# Mutating a minibinder against a NUDIX hydrolase

The target was a NUDIX hydrolase from Cytophagia.

Target sequence: MQSEEILQKFGNKLRVRVCGICIQDDKVLLVNLRHVTRTGDLWCPPGGGMQVGETAPETLIREFEEETGLKIEVGEFMFVNEFTGNSLHAVELFFRVTILGGVLRKGYDPELAQQVLEDVAFLSFEEIHRFQQEELHNLFRYCSSLDELLAIRGYYQLKI

Starting binder sequence: MSEREKIILLVAMELLKDKDKTDDPEAIYRFYNDLKKGKKPSTDDLSKESRFILSQAIALYLH

All structures and binding effects described here came from computational prediction, not measurement.

## Trial 1: K6Q and A59I

The K6Q/A59I variant was predicted to bind more strongly than the starting design and became the running best. In binder helix 3, A59 had only grazed the target, whereas I59 packed against target L42, C44 and H137. In helix 1, Q6 removed a positive charge near target K9, kept contact with target F10 and reached target I6. Fuller hydrophobic packing and reduced repulsion were both plausible causes, but neither was isolated.

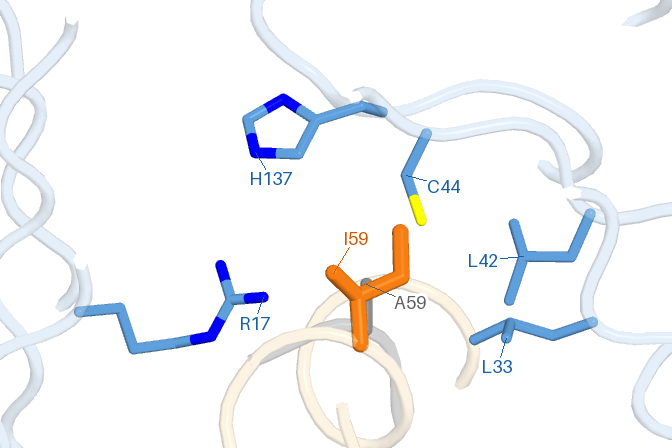
A59I near target L42, C44 and H137, with the old side chain gray, the new one orange and target residues blue. Each close-up shows one of several predicted models, with close polar atoms joined by dashes; the text counts only contacts that most of the models share.

## Trial 2: K21Q and A57G

Under K21Q and A57G, the predicted interface became neither noticeably stronger nor weaker, and neither mutation was kept. The binder's loop residue K21 and helix 3 residue A57 had merely brushed target I160 and F83, respectively. Their replacements made no lasting contact, so there was apparently little to lose.

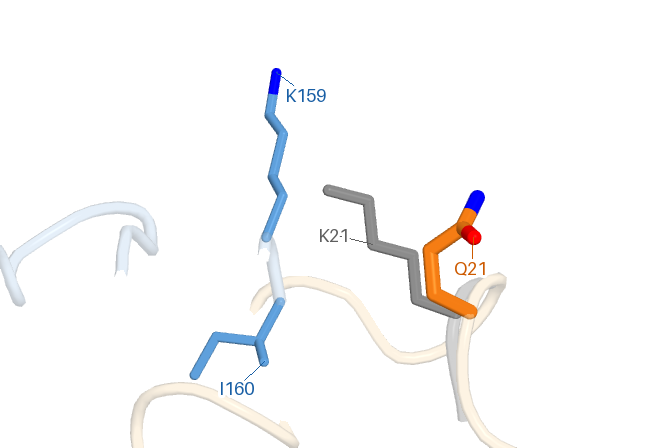
K21Q near target K159 and I160.

## Trial 3: L10A and I53F

With L10A and I53F, predicted affinity diminished versus the running best, and both were dropped. In binder helix 1, L10 had nestled against target L7, F10 and L88, while alanine scarcely reached the surface. In helix 3, F53 kept target I160 and added L158. Lost hydrophobic packing at position 10 may have outweighed that addition.

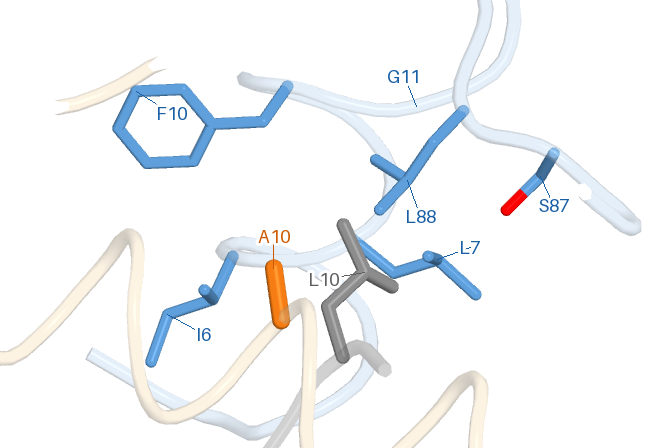
L10A near target I6, L7, F10 and L88.

## Trial 4: D44N and Y61M

Swapping in D44N and Y61M left predicted binding about equally good, so the running best stood. Binder loop position 44 lost only a glancing contact with target R38. In helix 3, M61 still met target L88 but gave up tyrosine's packing with target F10 and R15 and its hydrogen bond to the target H89 backbone. The contacts did not explain this tolerance.

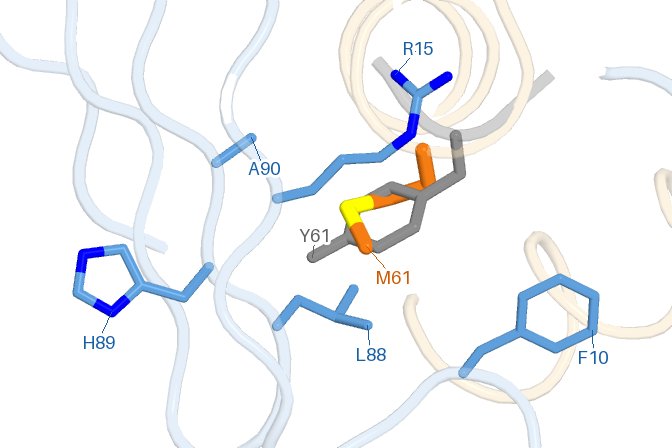
Y61M near target F10, R15, L88 and H89.

## Trial 5: Q56N

Next came Q56N. It hurt predicted binding badly and was discarded. In binder helix 3, Q56 had hydrogen-bonded to the backbone of target L136 and N138 and to the N138 side chain. Asparagine kept only the side-chain bond. Being one methylene shorter, it probably could not bring its amide to the backbone.

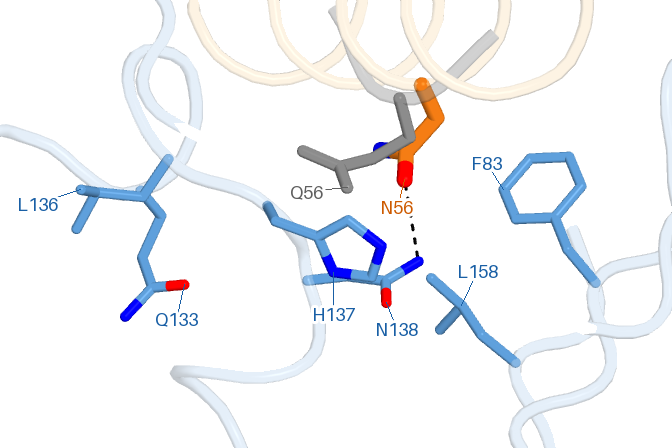
Q56N near target F83, L136, H137 and N138.

## Trial 6: E14R and L35P

In the E14R/L35P variant, predicted recognition of the target was poorer than in the running best, which stayed. In binder helix 1, R14 retained a hydrogen bond to target S87 but lost glutamate's bonds to the target N86 and S87 backbone. Binder P35 gained contact with target R38, although proline may have strained helix 2. Either mutation could have been responsible.

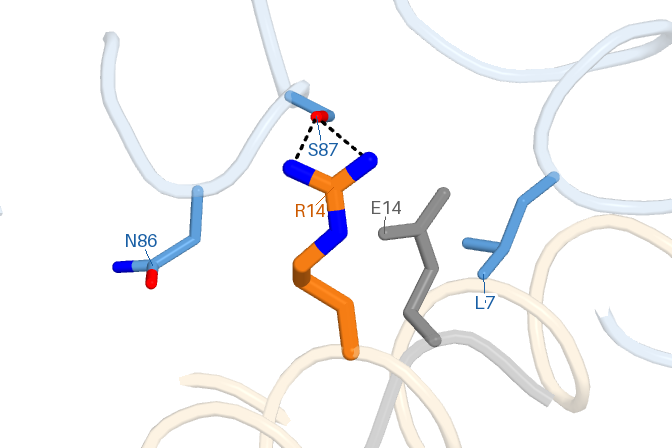
E14R near target L7, N86 and S87, with the old binder laid onto the new pose.

## Trial 7: L60I

The L60I variant was predicted to bind more strongly and became the running best, carrying K6Q and A59I along. In binder helix 3, I60 preserved the backbone hydrogen bond to target R15 and packing with target R17 and F83, but no longer met target A90 or E92. Elsewhere, binder K48 gained a hydrogen bond to target Q132, and binder L62 reached target V36. The beta-branched side chain may have seated the helix better, though its own contacts showed no gain.

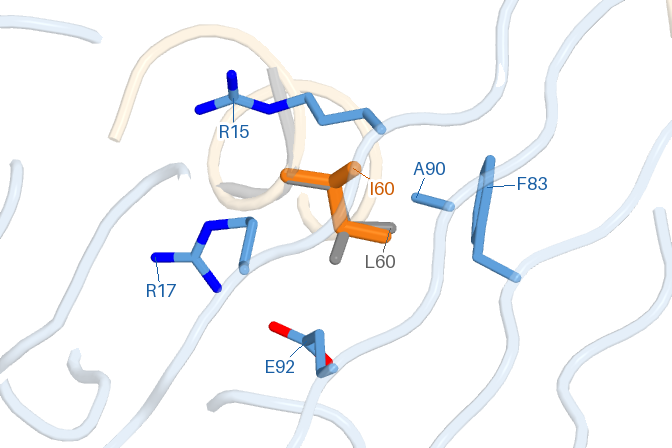
L60I near target R15, R17, F83, A90 and E92.

## Trial 8: K40P and Y61F

Under K40P and Y61F, the modelled interface became weaker, and both were rejected. Binder loop position 40 made no persistent contact before or after. In helix 3, F61 gained packing with target F83, H89 and A90 but lost target F10 and, lacking a hydroxyl, the bond to the target H89 backbone. This trial could not apportion the cost.

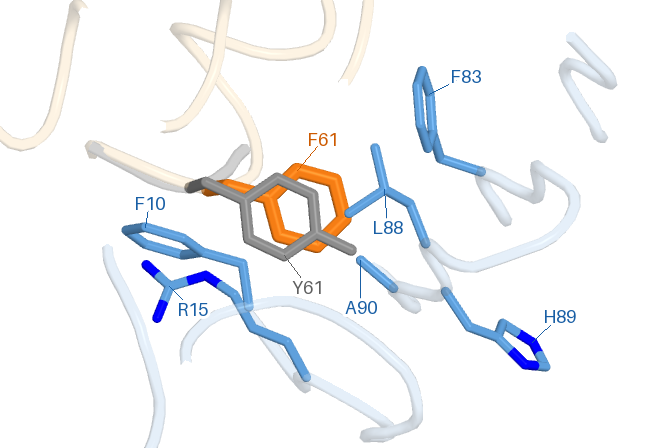
Y61F near target F10, F83, H89 and A90.

## Trial 9: Y61F

With Y61F alone, predicted affinity fell below the running best, so tyrosine stayed. The binder again lost its hydrogen bond to target H89. Yet methionine, alongside D44N, had lost that bond without evident cost. Perhaps a rigid ring needed the hydroxyl to position it, whereas a flexible chain could adapt.

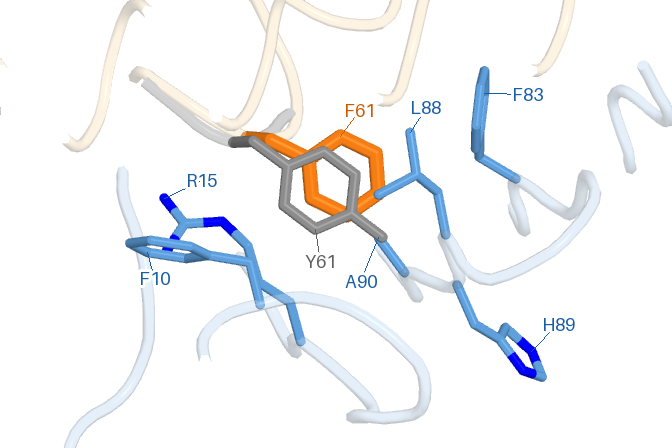
Y61F near target R15, F83, L88 and H89.

## Trial 10: Q56N and H63Q

Swapping in Q56N and H63Q left a far weaker predicted binder, which was not kept. Binder N56 again lost the bonds to the target L136 and N138 backbone, and the pose shifted. At the binder's C-terminus, Q63 kept hydrogen bonds to target R17 and E67 but lost histidine's packing with target C44, P46 and E67. Given trial 5, Q56N could have explained much of the decline.

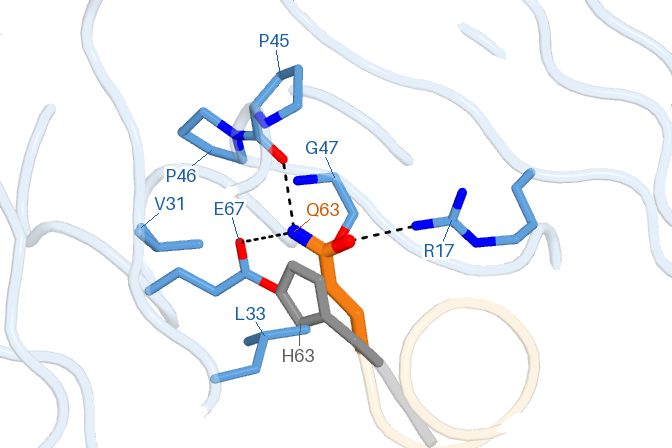
H63Q near target R17, P46, G47 and E67.

## Trial 11: E14D and H63Q

Next came E14D with H63Q. The pair hurt predicted binding and was dropped. In binder helix 1, D14 kept the negative charge and a hydrogen bond to target S87, but seemed too short to reach that loop's backbone. Binder Q63 again lost packing, and its hydrogen bond to the target backbone moved from G47 to P45. Neither effect was isolated.

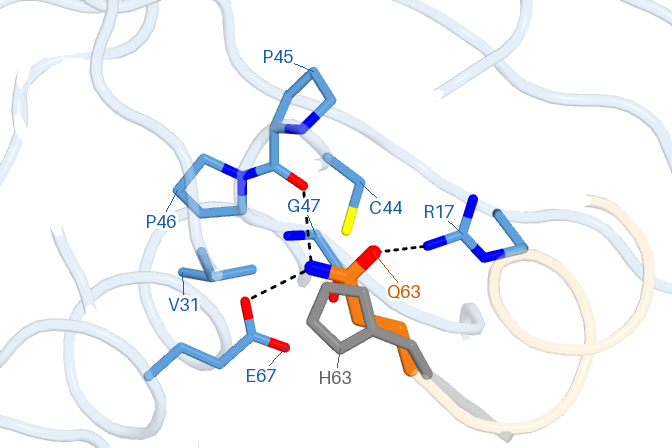
H63Q near target R17, C44, P45, G47 and E67.

## Trial 12: Q6W and E14F

In the Q6W/E14F variant, predicted recognition was far poorer than in the running best, which stayed. Both mutations lay in binder helix 1. W6 kept target I6 and F10 and added M1. F14 rested against target L7, N86 and S87 but could not replace glutamate's hydrogen bonds. That loss was a likely contributor, although tryptophan's bulk might also have mattered.

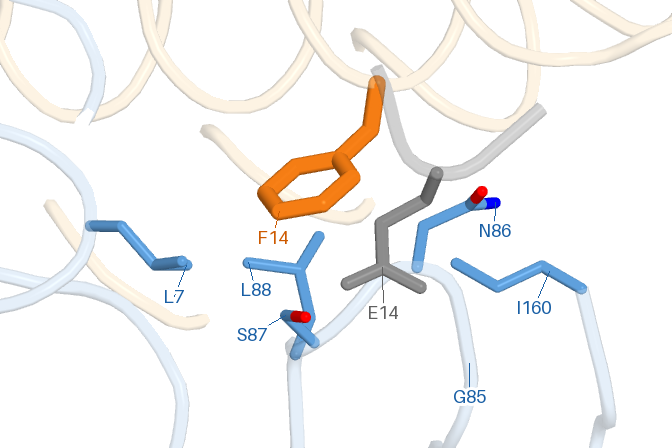
E14F near target L7, N86, S87 and L88.

## Trial 13: Q56N

The Q56N variant, now including L60I, was predicted to bind far less strongly and was rejected. Binder N56 lay against target F83 and I160 and still bonded to target N138, but the backbone hydrogen bonds vanished and the binder shifted. The repeated result suggested that glutamine's reach anchored helix 3.

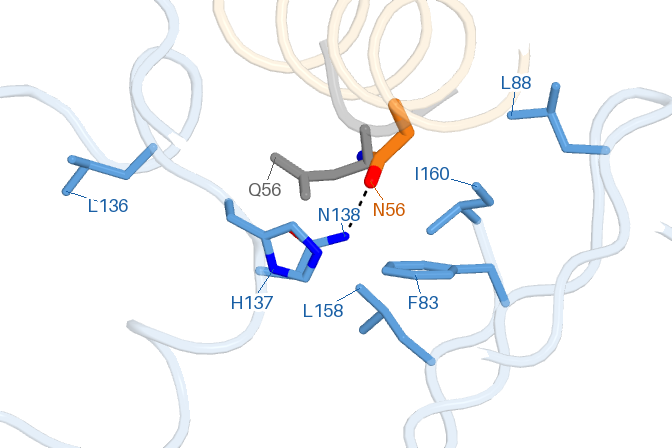
Q56N near target F83, L136, N138 and I160.

## Trial 14: K40P

Under K40P alone, the predicted interface became weaker, so lysine stayed. Neither residue at this binder loop position engaged the target consistently, so the contacts offered no explanation. Proline may have restricted the loop's backbone unfavorably.

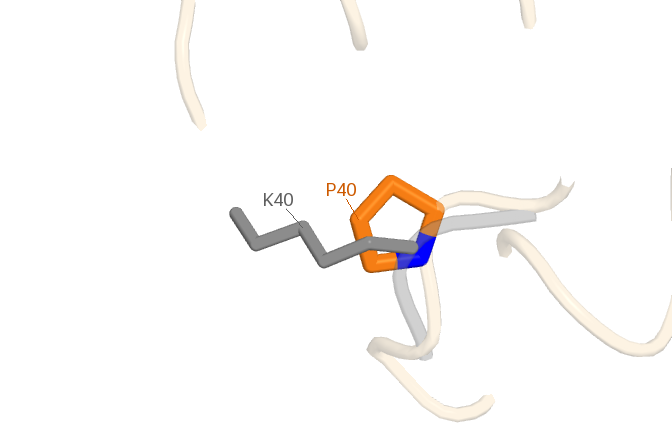
K40P, with no target residue close enough to draw.

## Trial 15: E14R and K36A

With E14R and K36A, predicted affinity diminished sharply, and neither was kept. Binder R14 stayed against target N86 and S87 but again lost the bonds to their backbone, perhaps because arginine could not accept hydrogen bonds as a carboxylate did. Position 36 in binder helix 2 had no stable target contact either way, though an indirect effect remained possible.

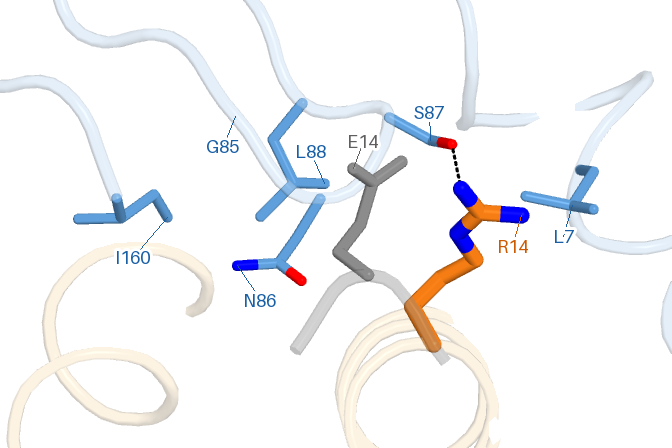
E14R near target N86, S87 and L88.

## Trial 16: K17R

Swapping in K17R left an about equally good predicted binder, and the running best stood. In binder helix 1, lysine had skimmed target N86, whereas arginine settled against it. The charge was conserved, and the closer contact apparently added little.

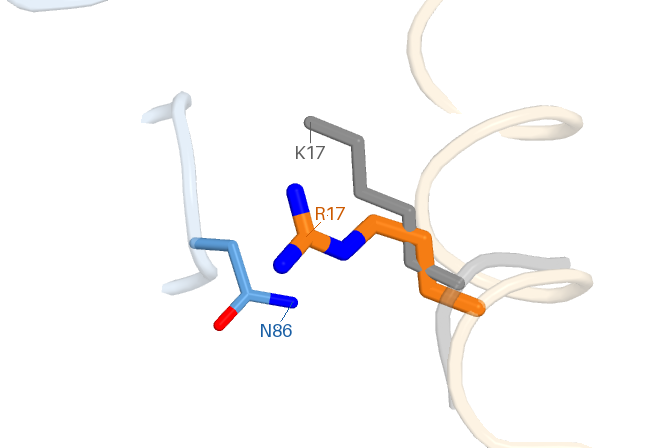
K17R near target N86.

## Trial 17: I7Y

Next came I7Y. It hurt predicted binding severely and was discarded. Both side chains at this binder helix 1 position met target F10, but with tyrosine, binder Y61 lost its own contact with F10 and binder E49 lost its salt bridge to target R141. The larger ring may have crowded the patch and disturbed the wider interface.

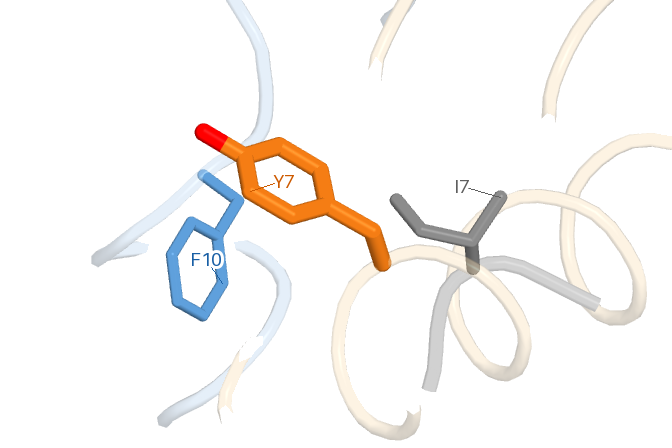
I7Y near target F10.

## What the target wanted from a binder

The best design overall came from trial 7. It carried K6Q, A59I and L60I and was predicted to bind far better than the start, with a confidently modelled interface.

Final binder sequence: MSEREQIILLVAMELLKDKDKTDDPEAIYRFYNDLKKGKKPSTDDLSKESRFILSQAIIIYLH

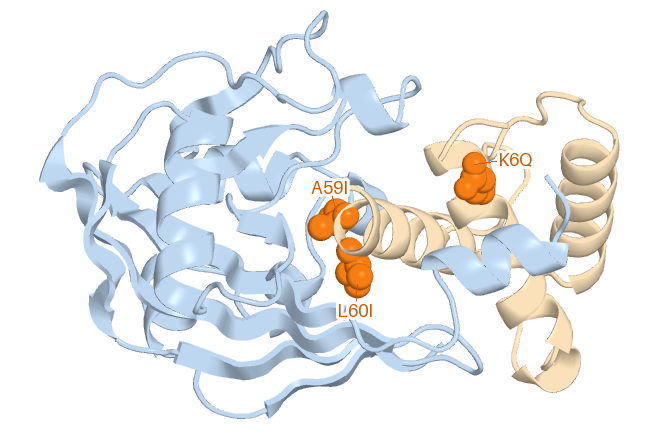
The final complex, with the target pale blue, the binder pale orange and the side chains changed by K6Q, A59I and L60I as orange spheres.

The predictions favored polar side chains able to reach the target's backbone. Binder Q56, bonding to target L136 and N138, was the clearest case. Binder E14 at target N86 and S87, and binder H63 at target G47, also appeared preferred, although both were only mutated in pairs.

Around these anchors, the predictions favored aliphatic packing: binder I7 and probably L10 against target F10, binder I60 against target R17 and F83, and binder I59 against target L42 and C44, the last introduced together with a neutral Q6 near target K9. At binder position 61, tyrosine was preferred to phenylalanine.

The changes to avoid, by these predictions, were shortening binder Q56, placing tyrosine at position 7, putting proline at loop position 40 and, probably, trimming L10 or altering the length or charge of E14.